# Designing a minibinder for a nucleotidyltransferase family protein

The target is a nucleotidyltransferase family protein from unclassified Candidatus Omnitrophota. Its binding site consists mostly of loops, which meet two helices of a 72-residue minibinder.

Target sequence: MAKSVRPVYDPYADLIAGLNKAHVDYVVVGMSGINYYASSARDIFGTQDLDLFLRPTLANVVKTFRVFQSLGYEMSIEGRAVEEKDVREILRRKRTILAVNPDGITFKCWFSVSGFSFRQLAADASVFKAGDVLIRVGKLRKLLASKKEAGRPKDKLFLNRYEILLKEKMKNDMGF

Starting binder: SKKVIKEAEKALKRFQKQLGKALEEALEDLKESGGNSEELKELIESFLYSFTMLMQNFIAKIKEIFEEALKQ

In silico complex, binder last:
Amino acid sequence: MAKSVRPVYDPYADLIAGLNKAHVDYVVVGMSGINYYASSARDIFGTQDLDLFLRPTLANVVKTFRVFQSLGYEMSIEGRAVEEKDVREILRRKRTILAVNPDGITFKCWFSVSGFSFRQLAADASVFKAGDVLIRVGKLRKLLASKKEAGRPKDKLFLNRYEILLKEKMKNDMGF
Amino acid sequence: SKKVIKEAEKALKRFQKQLGKALEEALEDLKESGGNSEELKELIESFLYSFTMLMQNFIAKIKEIFEEALKQ
């Protein structure tokens, strides 16, 4: 079993530690989630944010807002600031939240992910470490399947480039 | 043009700050290591992971800034 190399510094780790301490239900998804599976630095894809899939309940998202705000993040939707009082409407409409801190560290919070419910991704999420921080990430196969289901041009380009890697991962994963 | 330069400078400063934190963590890990070649190799690979991640994020941000400016 090849060991994935871990970053010596993960700029997202402090926020995720806060989520863990507050018992927020989340799973890292998207390209940022796929990057946690990279076996070397060469396999990392550039991304502007970390994608968090949040359990879509009022209590969970309120906790999430409080963690972000306690660490200095500004929460917005399409450029407009949002606050804890807006969470009920945000959930009703499944609006994607952008969270940015003064250093430019950015999270994108999702309440739906193509092809999977929160429970489906969370049930067997992988755990990675950044220092002492545990990070829950959706299974690679599910993250790739979600990109295929979404079918966006950037997703198609990504999937085309790594078709060989995907096939090798599927062969290796069949044994479990 | 002034907006593009200002946004690019902000992105550069954020990258430099994050890279500084990665180097600080790598130096701290080096102080705690036994200094053998395997531990040093793992440290180098761990730092290169962070550096590559930060660099690629910076490049993606620069591309976004320039693409937005071209829509003007």

The site spans target Val5 to Tyr12, Ala38 to Asp49 and Pro102 to Ile105. Each step mutates the template, meaning the best binder so far. Structures and binding effects are computed rather than measured, so they may be mistaken.

## Step 1

Binder Lys21 packs against target Tyr9, binder Ser50 hydrogen-bonds to the target's Val8 and Tyr9 backbone, and binder Glu64 meets target Gln48. What do K21M, S50V and E64T do?

They are predicted to impair binding, and no reliable pose emerges. Losing serine's hydroxyl may contribute.

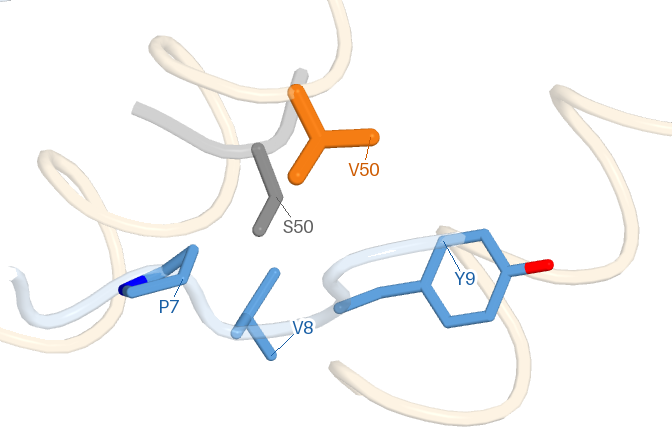
S50V near target Pro7, Val8 and Tyr9, with the old side chain gray, the new orange and the target blue. Throughout, dashed lines are the polar contacts of just the one model drawn; the text goes by what most predictions agree on, which may be fewer bonds.

## Step 2

Gln18, on the binder's first helix, rests against target Tyr9. How does Q18H fare?

Predicted binding is improved, making this the template. Histidine keeps that contact, reaches target Ile105, and hydrogen-bonds to target Tyr9 and the Asp103 backbone. Its polar ring probably ties the two loops together.

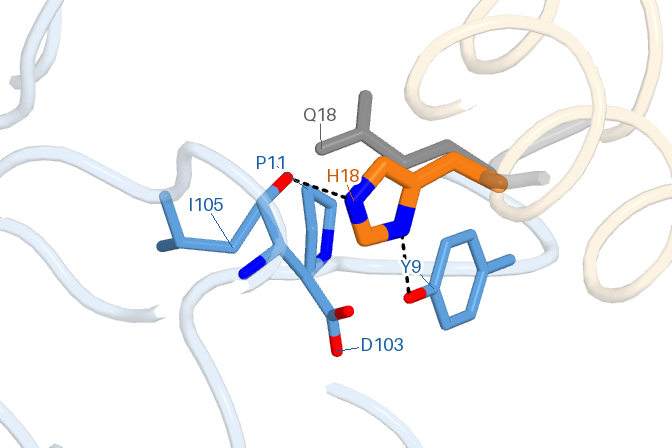
Q18H near target Tyr9, Asp103 and Ile105.

## Step 3

Binder Arg14 contacts target Pro102 to Gly104, binder Phe51 has no steady partner, and binder Thr52 meets target Ile44. What follows from R14H, F51Y and T52A?

The set is predicted to be harmless, and the template stays. Histidine reproduces arginine's contacts, tyrosine remains unengaged, and alanine touches target Ala41 and Ile44, which may explain the similarity.

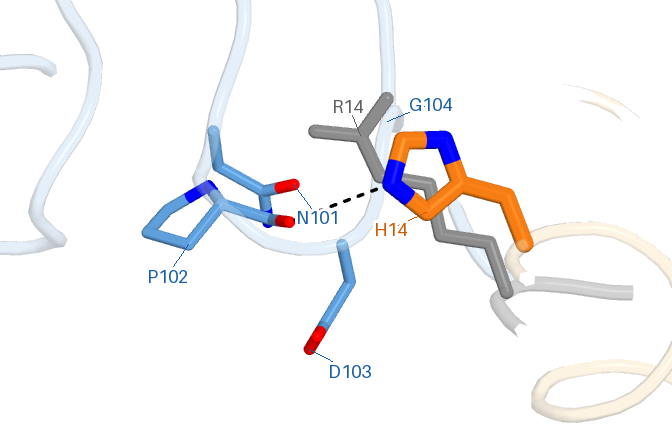
R14H near target Pro102, Asp103 and Gly104.

## Step 4

Binder Ser46 hydrogen-bonds to the target's Arg6 and Val8 backbone, while binder Leu48 grazes target Ala41. What if S46G and L48E accompany R14H?

Predicted binding is essentially unchanged, so none is kept. Glycine loses serine's side-chain bonds, while glutamate settles against target Ala41.

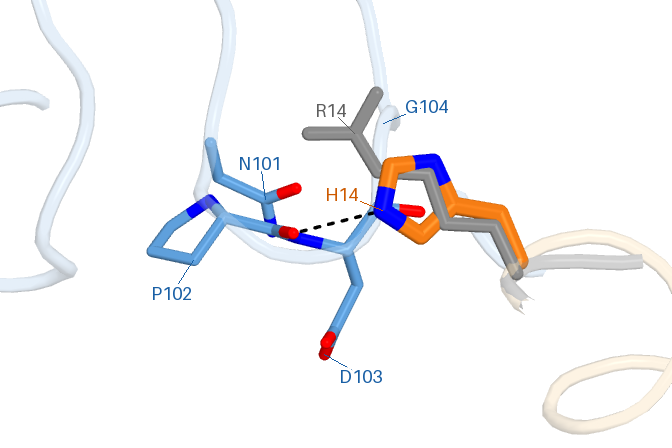
R14H beside target Asn101 to Gly104.

## Step 5

What does S46G do alone, removing that hydroxyl from the binder's second helix?

It is predicted to be harmless and is not adopted. The backbone-to-backbone hydrogen bond with target Val8 survives, suggesting that the side chain is dispensable in this template.

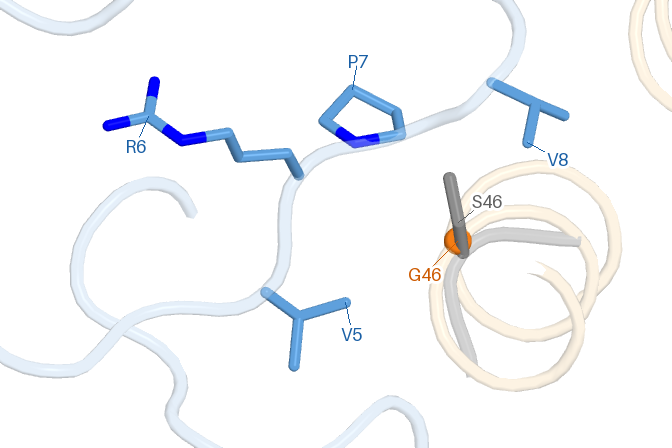
S46G beside target Val5 to Val8.

## Step 6

Binder Phe47 touches target Val8, and binder Leu54 brushes target Tyr9 and Pro11. Binder Tyr49 covers target Val5 to Pro7 and Ile44, and bonds to the target's Asn35 backbone. How do F47I, Y49V and L54W fare?

Predicted binding is greatly reduced. Isoleucine keeps its partner and tryptophan gains packing, but valine loses target Arg6, Asn35 and Ile44. It may be too short, or tryptophan too bulky.

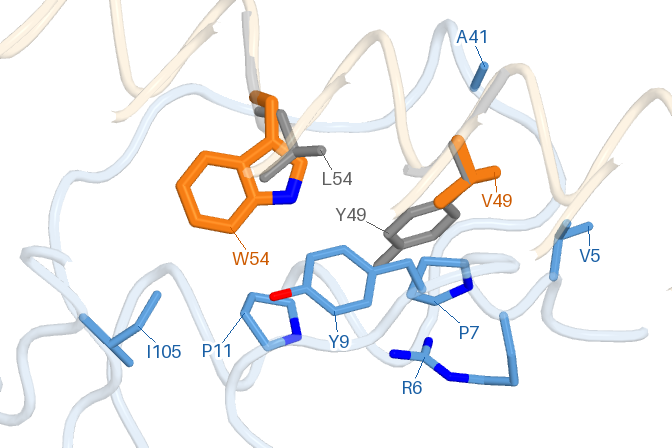
Y49V and L54W near target Pro7, Tyr9, Pro11 and Ala41.

## Step 7

Binder His18 bridges two loops, while binder Glu25 and Ser46 touch target Val8. What comes of H18I, E25L and S46H?

They are predicted to be very harmful. Leucine shifts to target Tyr9, and positions 18 and 46 still pack but lose their side-chain hydrogen bonds. Given step 5, the loss at 18 or added bulk at 46 seems the likelier cause.

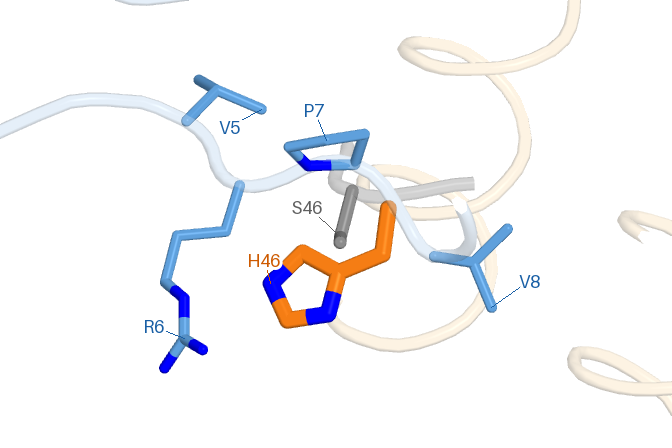
S46H beside target Arg6 and Val8.

## Step 8

Binder Glu45 contacts target Val5 and Ala41, and binder Ser46 and Tyr49 hold the target's N-terminal loop. What about E45K, S46E and Y49T?

Predicted binding is reduced. Lysine finds no lasting partner, glutamate lacks serine's side-chain bonds, and threonine loses target Ile44 and Asn35. Together these probably loosen the second helix's grip.

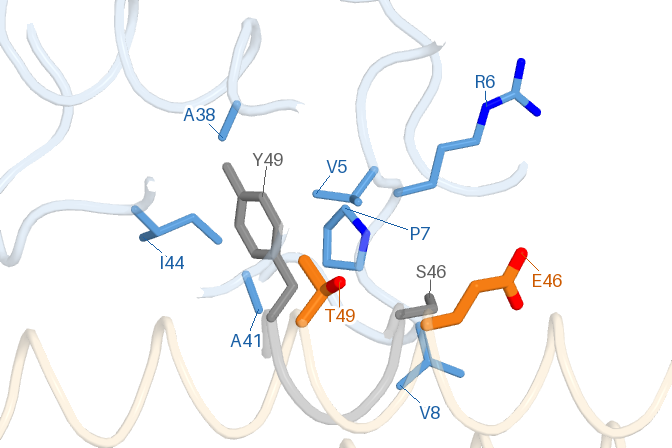
Y49T and S46E near target Val5 to Val8 and Ile44.

## Step 9

Binder Lys17 forms a salt bridge with target Asp103, binder Ala22 meets target Tyr9, and binder Ala26 skims target Val8. What do K17R, A22R and A26I do?

They are predicted to impair binding severely. No dependable pose is available, but larger residues replacing the alanines could crowd the target loop.

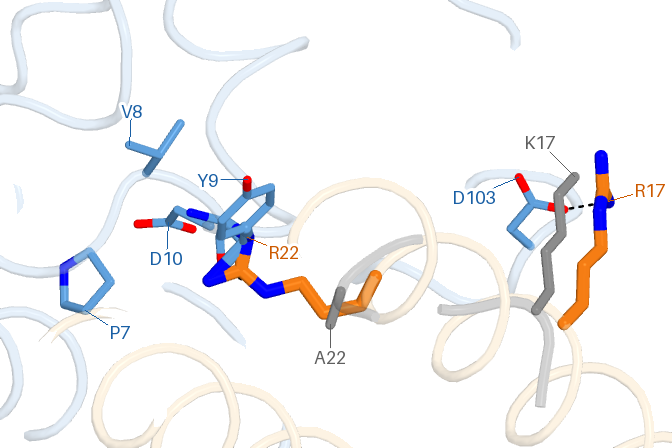
A22R and K17R near target Tyr9 and Asp103.

## Step 10

Binder Glu42 makes no persistent target contact. Does E42Q matter?

Predicted binding is about the same, and the template stands. Glutamine is equally unengaged, so this charge seems unimportant.

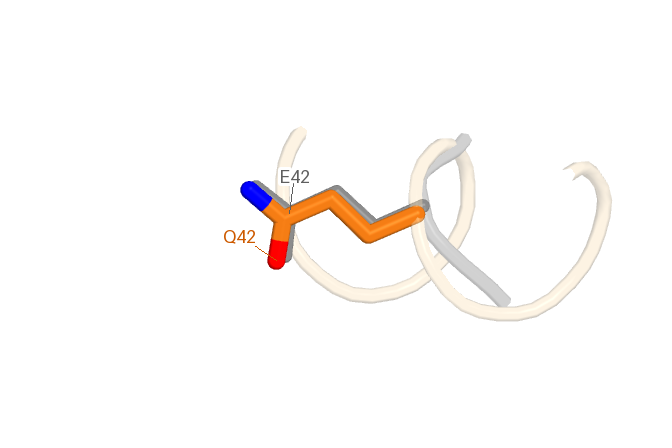
E42Q, with no target residue close enough to draw.

## Step 11

Binder Asp29 lightly touches target Val8, as binder Asn57 does target Tyr12, Thr47 and Gln48. What if D29Y and N57S join H18M at the loop-bridging position?

The combination is predicted to be harmful. Tyrosine and serine make little contact. Methionine packs against target Tyr9, Asp103 and Ile105 without histidine's hydrogen bonds, a plausible cost.

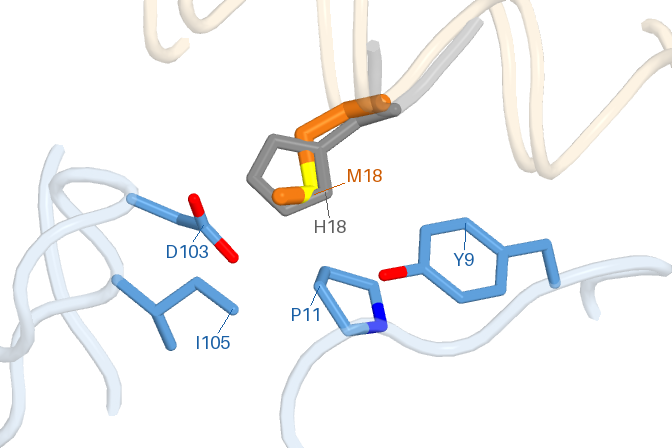
H18M near target Tyr9, Asp103 and Ile105.

## Step 12

Binder Arg14 bonds to the target's Pro102 backbone, binder Glu25 meets target Val8, and binder Glu64 now only grazes target Gln48. How do R14Q, E25K and E64D fare?

They are predicted to be helpful, and all enter the template. Glutamine touches only target Asp103, and lysine keeps target Val8. New hydrogen bonds, from binder Asp64 to target Gln48 and from binder Lys61 to the target's Gly104 backbone, may outweigh the lost one.

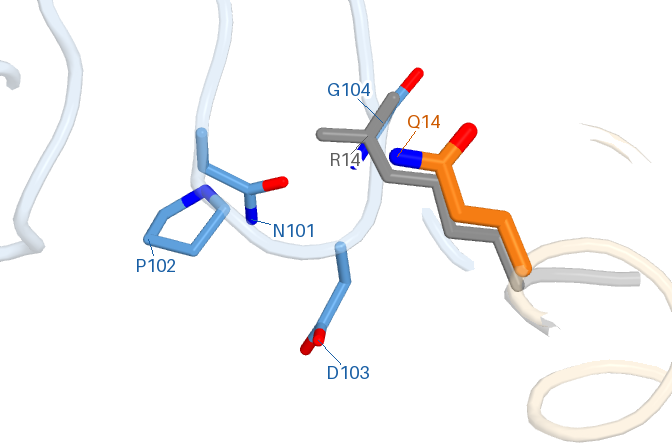
R14Q near target Pro102 and Asp103.

## Step 13

Binder Gln14 touches target Asp103, while binder Tyr49 and Ser50 line the target's N-terminal loop. What follows from Q14H, Y49L and S50T?

Predicted binding is reduced. Histidine bonds to target Pro102, and leucine gains target Arg6 and Ser40 but loses the Asn35 bond. Threonine keeps serine's bonds and adds packing, so the contacts offer no clear explanation.

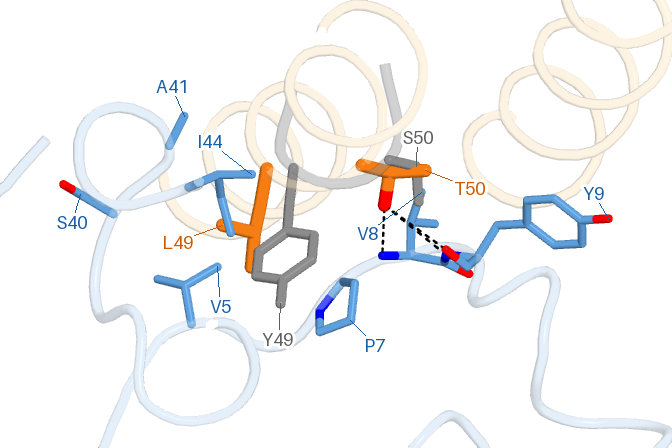
Y49L and S50T near target Val8, Tyr9, Ser40 and Ile44.

## Step 14

Binder Leu48 brushes target Ala41, and binder Tyr49 and Thr52 both meet target Ile44. What do L48E, Y49L and T52A do?

They are predicted to improve binding and are carried forward. Glutamate stays peripheral, leucine spans target Val5 to Pro7, Ser40 and Ile44, and alanine meets target Ala41 and Ile44. Binder Met53 shifts onto target Pro7 and Ile44. Snugger nonpolar packing may be responsible, though no mutation is isolated.

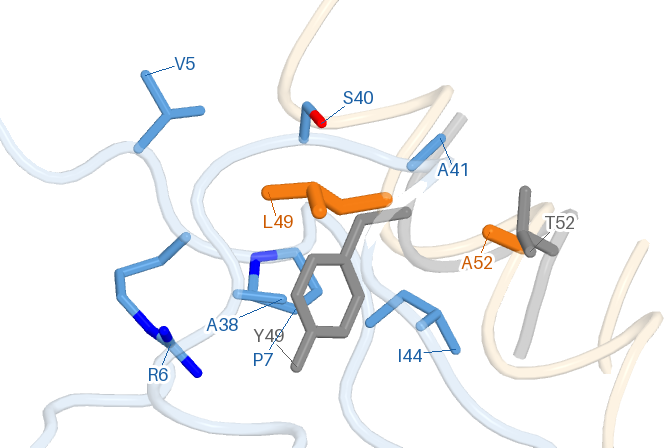
Y49L and T52A near target Pro7, Ala41 and Ile44.

## Step 15

Binder Ser46 and Ser50 bond to the target backbone around Val8, and binder Met53 lies against target Pro7 and Ile44. What about S46G, S50T and M53R?

This trio is predicted to be harmful. Threonine and arginine keep the old partners, but glycine now scarcely reaches the loop. Threonine's extra methyl or a charge on the nonpolar patch may disturb the fit.

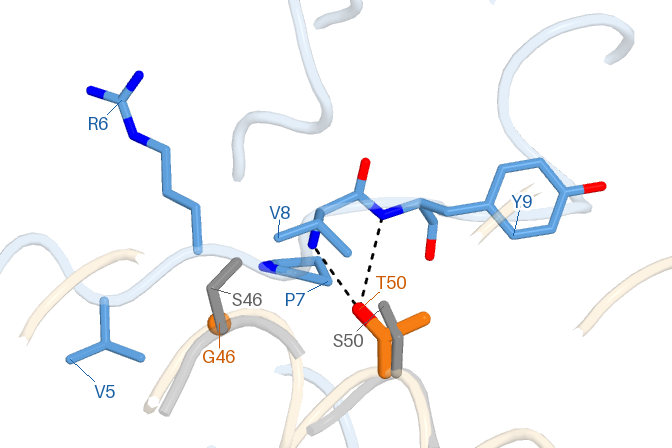
S46G and S50T beside target Val5 to Tyr9.

## Step 16

Binder His18 links target Tyr9 and Asp103, binder Glu42 skims target Val5, and binder Ser46 holds target Arg6 and Val8. How do H18Y, E42W and S46D fare?

Predicted binding is sharply reduced, despite a salt bridge from aspartate to target Lys3, which tryptophan only grazes. Tyrosine bonds to target Asp103 but not Tyr9, and aspartate loses serine's side-chain bonds. Either may fit poorly.

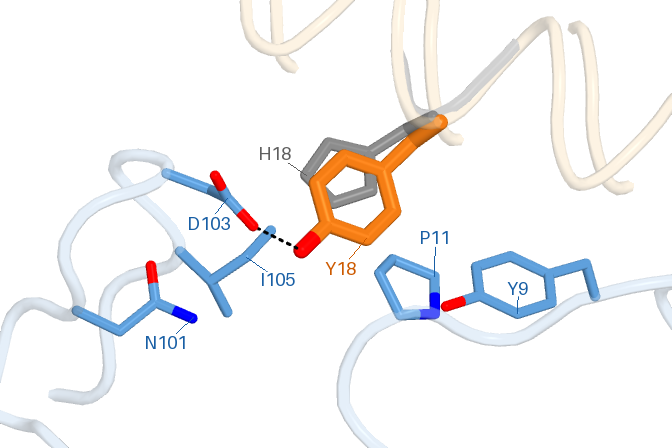
H18Y near target Tyr9, Pro11 and Asp103.

## Step 17

Binder Gln14 rests on target Asp103 and Gly104, while binder Glu42 and Ser46 border the target's N-terminal loop. What comes of Q14N, E42R and S46G?

They are predicted to impair binding. Asparagine loses target Gly104, arginine stays marginal, and glycine keeps only its backbone bond. Binder Met53 also leaves target Pro7 and Ile44, so small losses may add up.

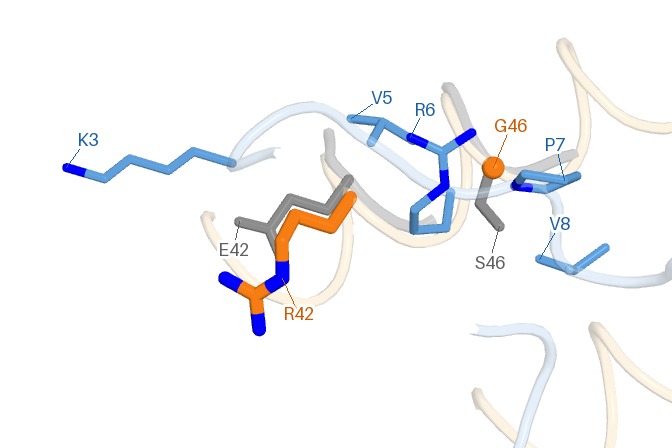
S46G and E42R near target Lys3, Val5 and Val8.

## What the target wants

The best design comes from step 14 and carries R14Q, Q18H, E25K, L48E, Y49L, T52A and E64D. Its predicted binding is greatly improved over the start.

Final binder: SKKVIKEAEKALKQFQKHLGKALEKALEDLKESGGNSEELKELIESFELSFAMLMQNFIAKIKDIFEEALKQ

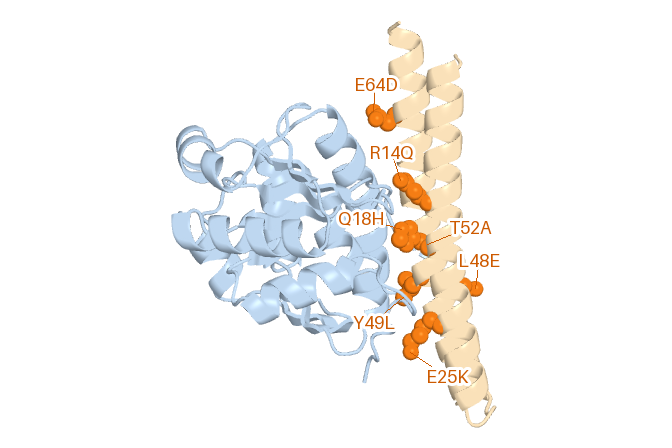
The final complex, with the target pale blue, the binder pale orange and mutated side chains as orange spheres.

On the binder's first helix, the predictions favor histidine at 18, bonding to both target Tyr9 and Asp103. This is the only gain traced to a single mutation. Binder Lys17 supplies a salt bridge, and small binder Ala22 sits against target Tyr9.

On the second helix, they favor serines at 46 and 50 against the target's backbone, and nonpolar Leu49, Ala52 and Met53 around target Ile44. Binder Gln56, Asn57 and Lys61 extend the interface toward target Gln48.

They disfavor replacing binder His18, enlarging binder Ala22 or Ser46, putting valine or threonine at 49 or 50, and putting arginine at 53. Each of these warnings rests on combined mutations.